Student: What is the target, and where is its site?

Tutor: It is subunit IIA of a PTS sugar transporter from Clostridium, possibly just one domain. The site is a helical stretch and its flanking loops.

Student: Here is the target sequence: MNNNIGFLLLGHGSFASGVKSALDILKIENENLELVDFHYSNSINELDKKIDNALLRVSEYNYVIILCDLFGGTPFNRIMMSIIDNQERYNVLCGINLPIVIEALIKYKDFSTASELVNHLKGIFNNTLVDGIQ

And here is the starting minibinder: NEKEKKARKLIKLIKLMIKQFKEFIKNMEERIANGGDYSDDDVGGISSADLIRIMQFIGSIAELLAELAEVLQ

The two are predicted to dock like this:
């Protein structure tokens, strides 16, 4: 059985594992979500190895959506080195938040391609930052 | 060879980052020309958020250029 869409979440420090921790508390299924944390104690070579291993773990999905905490950050630059020549299979979203990750994991089965899901996520992004008083 | 492959990927990513930086600058200039915010913390119509984004682009390009220089030694 081919799984259609997988996710790879990268961030500085414990951003990726912190998001997964929140997903687990909220009971959001995330078997198709792989993680890479970049701690300041990691060398660039160690980060590259983590990325390569994560890419192997998502290798069976037809499409992979890369989710990064920060555009132009070191995790973003390193993953782009690996996937920039295969943009048909990969999409990259940066500056994501917990509501965007939740929406992706709940709704991905409704979409045939990563590009369609990415367009949906971009369309709802402005609704994810809510003034809690107003 | 592996060094040549890495250099070509770095150049491709640097070009992408420069293209996106130019697009960001263009969009920022259009926002300013179309009635930017008059906040006291702005410098010439450039917001604090815009400055942070500019520094992120510059930082990313600098990291990639440093790696390219190492590869080409």
């Amino acid at each position: 059985m081919n799984n259609n869409i997988g996710f790879l979440l990268l961030g500085h420090g414990s951003f990726a594992s912190g998001v997964k921790s929140a997903l687990d508390i909220l009971k959001i299924e995330n078997e198709n979500l792989e993680l890479v944390d970049f701690h300041y104690s990691n060398s660039i070579n160690e980060l590259d190895k983590k990325i390569d291993n994560a890419l192997l773990r998502v290798s069976e999905y037809n499409y992979v959506i890369i989710l990064c905490d920060l555009f132009g950050g070191t995790p973003f630059n390193r993953i782009m080195m690996s996937i920039i020549d295969n943009q048909e299979r990969y999409n990259v979203l940066c500056g994501i938040n917990l509501p965007i990750v939740i929406e992706a994991l709940i709704k991905y089965k409704d979409f045939s391609t990563a590009s369609e899901l990415v367009n949906h996520l971009k369309g709802i992004f402005n609704n994810t930052l809510v003034d809690g008083i107003q | 060879n592996e060094k040549e492959k890495k250099a070509r990927k770095l150049i491709k990513l640097i070009k992408l980052m420069i293209k996106q930086f130019k697009e960001f600058i263009k969009n920022m200039e259009e926002r300013i020309a179309n009635g930017g915010d008059y906040s006291d913390d702005d410098v010439g119509g450039i917001s604090s958020a815009d400055l942070i984004r500019i520094m992120q682009f510059i930082g990313s390009i600098a990291e990639l250029l440093a790696e390219l220089a190492e590869v080409l030694q």

Tutor: All the structures and binding effects we discuss come from computer models, not measurements. Each mutant is compared with the parent sequence, meaning the best design so far.

Student: What would you expect E67R to do to binding?

Tutor: Probably weaken it, so the parent sequence stays. The edit reverses a charge in the binder's second helix, but neither version docks reliably enough for contacts to explain why.

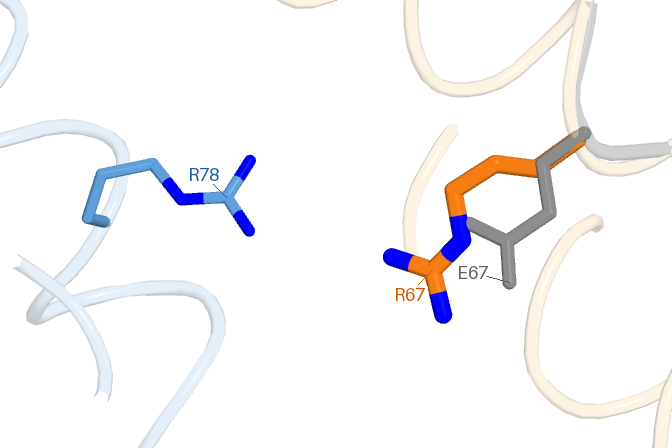
E67R near target R78, with the old side chain gray, the new one orange and target residues blue. The close-ups each come from a single predicted structure, whose polar contacts are dashed; the text goes by what most predictions agree on, which may be fewer bonds.

Student: Will I11K let the binder engage the target more strongly?

Tutor: Yes, the prediction is stronger, and I11K enters the parent sequence. The binder now settles into a credible pose, though K11, in the first helix, makes no lasting target contact. The benefit may be indirect.

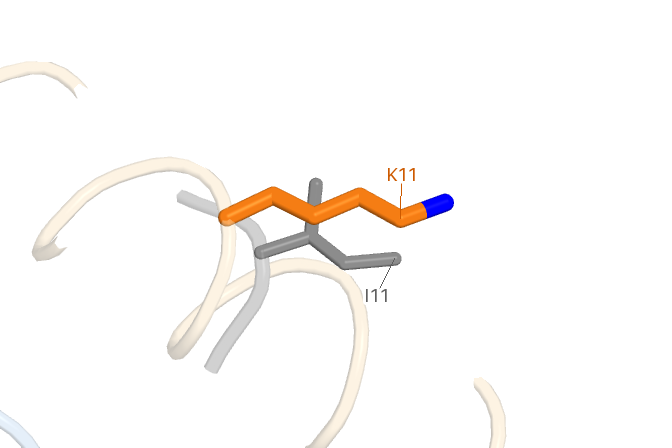
I11K, with no target residue close enough to draw.

Student: Does Q20I/F57Y improve recognition of the target?

Tutor: No, predicted recognition worsens. Binder Q20 and F57, one on each helix, both rest against target F71 in the parent sequence. The mutant has no reliable pose, and neither edit can be blamed alone.

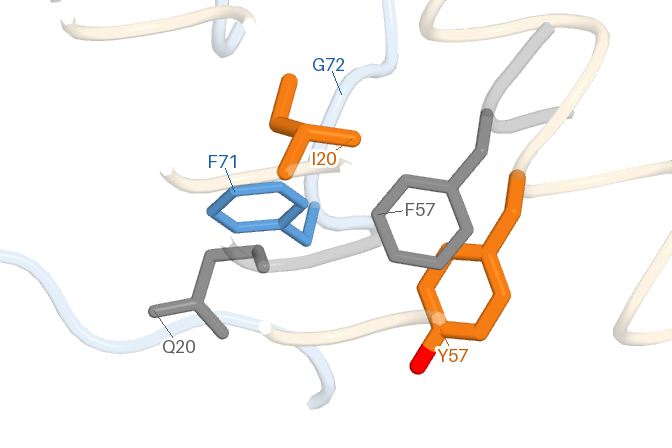
Q20I/F57Y beside target F71 and G72.

Student: Does K9R/M17F hold on more tightly?

Tutor: Seemingly not; its modelled grip loosens. In the first helix, K9 lies against target M81 and I84 and hydrogen-bonds to the M81 backbone, while M17 touches target F71, G72 and F76. Either bulkier replacement might fit poorly, and the docking becomes uncertain.

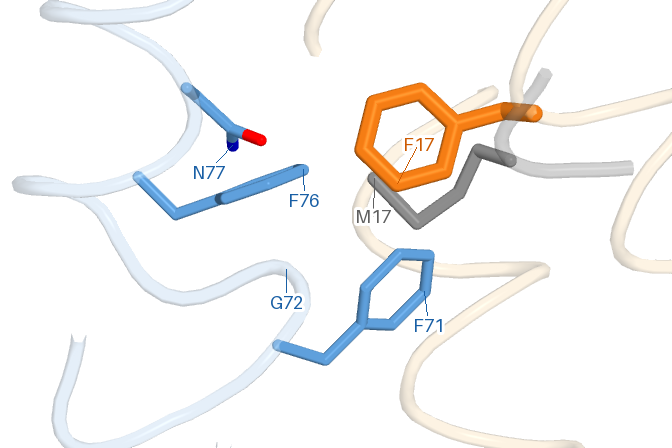
M17F amid target F71, G72, F76 and N77.

Student: Judge D42S: does binding drop?

Tutor: No, it is predicted to hold about steady. Neither side chain at this binder loop position keeps a target contact. Binder L16 gains one with target F71, to no clear benefit, and the edit is left behind.

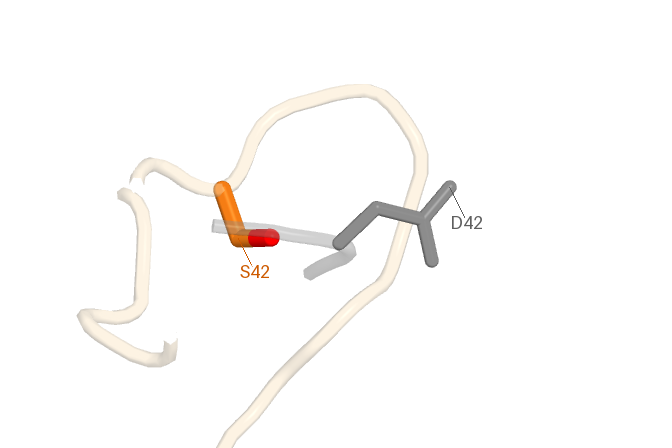
D42S, with no target residue within drawing range.

Student: What should K12I do to binding?

Tutor: Probably weaken it. Binder K12 leans on target I84 and forms a salt bridge with D85. Isoleucine offers a greasy surface but no charge, which may be why the pose becomes unreliable.

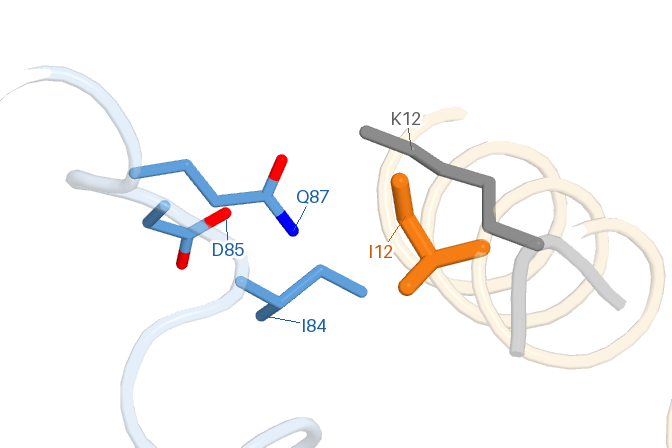
K12I near target I84, D85 and Q87.

Student: Will L13N engage the target more strongly?

Tutor: No, less strongly in the model. Binder L13 nestles against target N77 and M80, whereas the mutant finds no convincing placement. Polar asparagine is presumably a poor substitute for leucine beside a methionine.

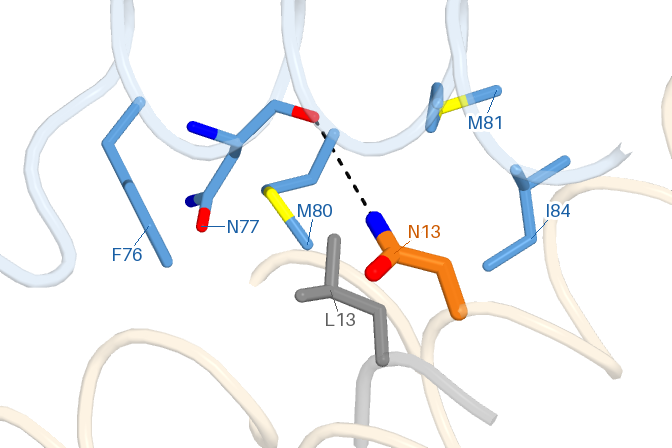
L13N amid target F76, N77, M80, M81 and I84.

Student: Does F57Y/Q73S improve recognition?

Tutor: Yes, predicted recognition improves greatly, and both edits join the parent sequence. Y57 keeps phenylalanine's contact with target F71, while position 73, at the binder's tip, has no stable contact before or after.

The interface shifts toward the second helix: binder R53 and Q56 reach F71, and S60 gains a backbone hydrogen bond with target N77. Meanwhile binder L13, M17 and Q20 let go of N77, G72 and F71 respectively. F57Y fares poorly alongside Q20I, so context seems to matter, and neither edit earns sole credit.

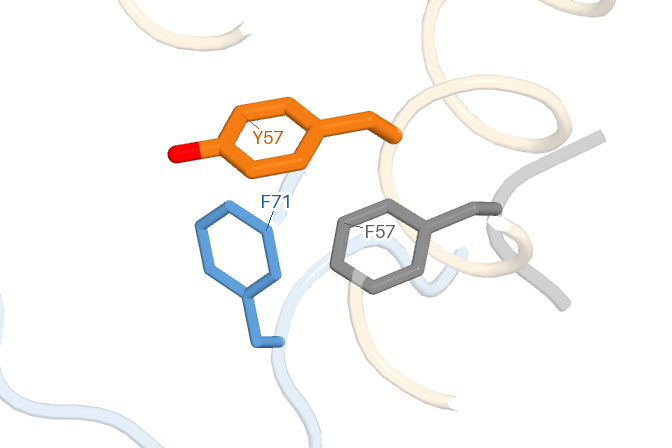
F57Y beside target F71.

Student: Does M17Q hold on more tightly?

Tutor: Seemingly not; its computed grip stays similar, and we keep M17. That methionine sits against target F76, while glutamine only grazes F71 and F76. The contact appears dispensable in this pose.

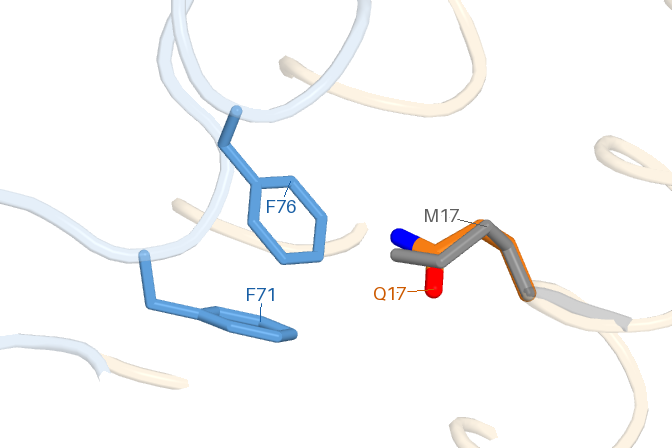
M17Q near target F71 and F76.

Student: Does binding drop with Y57M?

Tutor: Yes, predicted binding drops sharply. Methionine just brushes target F71, where tyrosine fits against it. Binder R53 also loses F71, and L13, M17 and Q20 slip back to their earlier partners. A broad aromatic ring at 57 seems to support the newer arrangement.

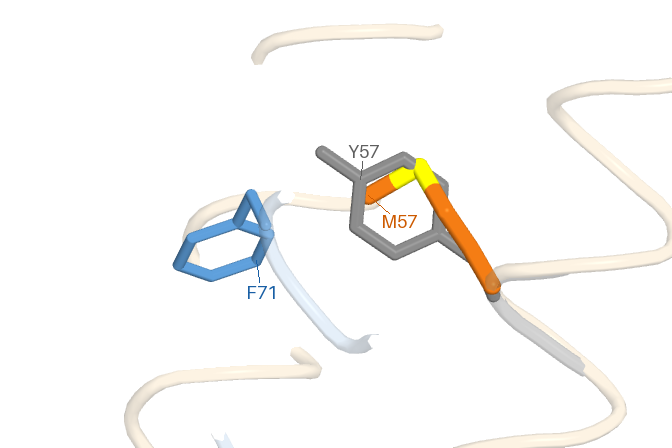
Y57M beside target F71.

Student: What do you expect from M17Q/G36E?

Tutor: Probably little change, so neither edit is kept. Q17 again trades methionine's contact with target F76 for glancing ones, and binder loop position 36 has no persistent contact as glycine or glutamate.

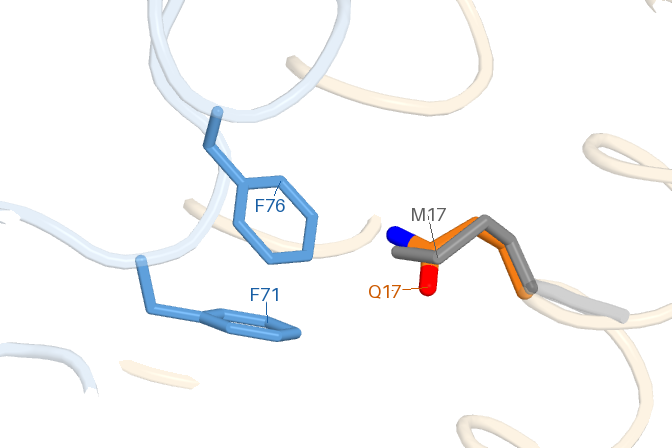
M17Q with target F71 and F76.

Student: Will K5E/L51R engage the target more strongly?

Tutor: Yes, more strongly by prediction, and the parent sequence takes both. The contacts don't explain it. Binder K5 has no regular partner, and E5 lands near target D85, a like charge that should repel it. Position 51, in the second helix, holds no contact either way.

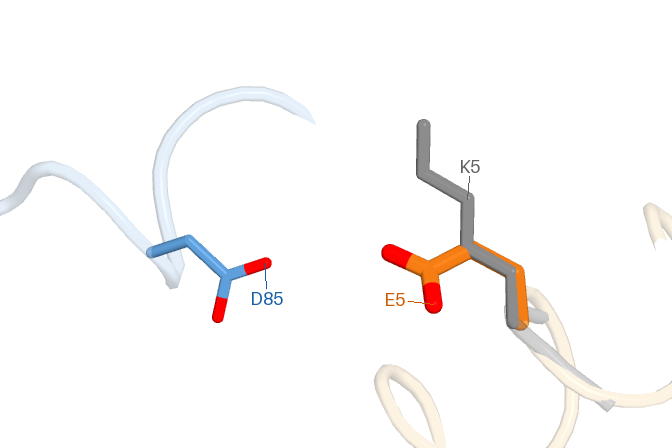
K5E near target D85.

Student: Does R8E/R53Y improve recognition?

Tutor: No, modelled recognition worsens greatly. Binder R8 forms a salt bridge with target D85, which glutamate cannot. R53 lies against target F71, whereas tyrosine only skims L70. Binder Q56 also loses F71, and K12 loses target I84. Either edit could be responsible.

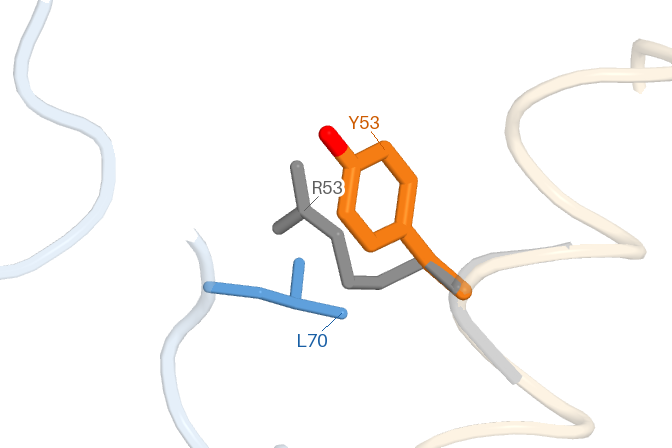
R53Y near target L70.

Student: Does R8Y/E67K hold on more tightly?

Tutor: Seemingly not; its predicted grip loosens greatly, and no trustworthy pose remains. The edits remove two salt bridges, binder R8 to target D85 and binder E67 to target R78. K67 would also face a like charge, as might the earlier E67R, though the two edits' shares here are unknown.

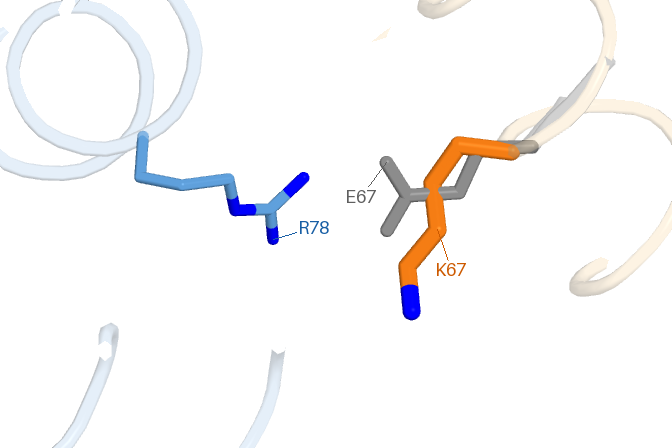
E67K near target R78.

Student: Does binding drop with L64F?

Tutor: Yes, it drops steeply in the model. Both side chains touch target N77, but with phenylalanine, binder S60 loses its contact with target G72 and its backbone hydrogen bond with N77, and binder E63 loses its bond to target T74. A new bond from binder Q56 to the F71 backbone doesn't compensate. The larger ring may wedge the second helix out of place.

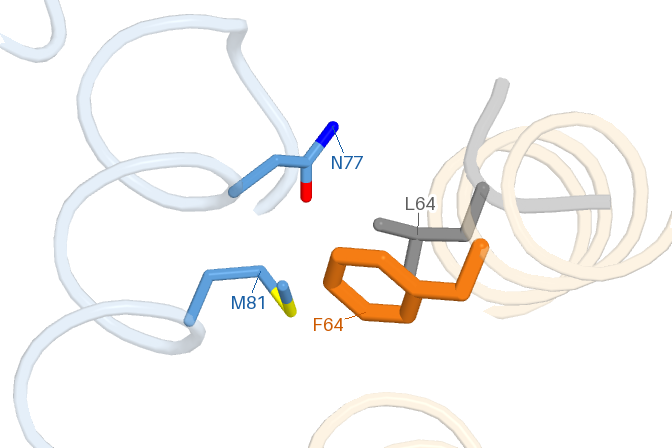
L64F near target N77 and M81.

Student: What should L65E do to binding?

Tutor: Probably strengthen it, and it enters the parent sequence. Neither residue at this second-helix position stays in touch with the target. Glutamate may suit an exposed surface better than leucine, but that is conjecture.

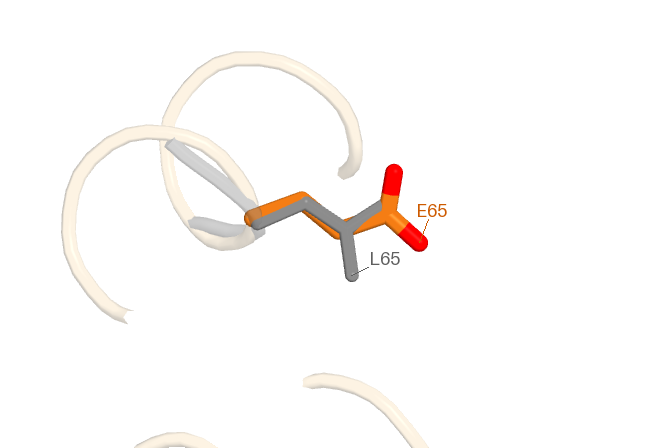
L65E, with no target residue near enough to show.

Student: Which design comes out best overall?

Tutor: The one carrying K5E/I11K/L51R/F57Y/L65E/Q73S. It has a confidently modelled interface and is predicted to bind far better than the start.

Its sequence is: NEKEEKARKLKKLIKLMIKQFKEFIKNMEERIANGGDYSDDDVGGISSADRIRIMQYIGSIAELEAELAEVLS

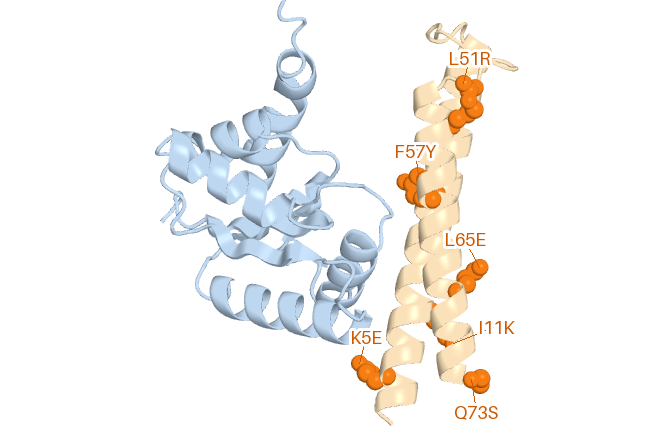
The final complex, with the target pale blue, the binder pale orange and changed side chains as orange spheres.

Student: So what does this target want from a binder?

Tutor: The predictions favor an aromatic residue at binder position 57 against target F71, with R53 and Q56 alongside. Further along that helix, small S60 and polar E63 supply hydrogen bonds to target N77, with E63 also bonding to T74, and leucine suits position 64.

On the first helix, they favor hydrophobic L13, joined by K9 and L10, over the target's M80, M81 and I84 patch. Charges pair up too: positive binder residues at 8 and 12 meet target D85, and a negative one at 67 meets R78, although the evidence at 8 comes only from paired edits. Position 17 tolerates glutamine, and several retained edits put charged or polar residues where there is no steady contact.

The models argue against methionine at 57, a bulky ring at 64, asparagine at 13, and edits that break the salt bridges.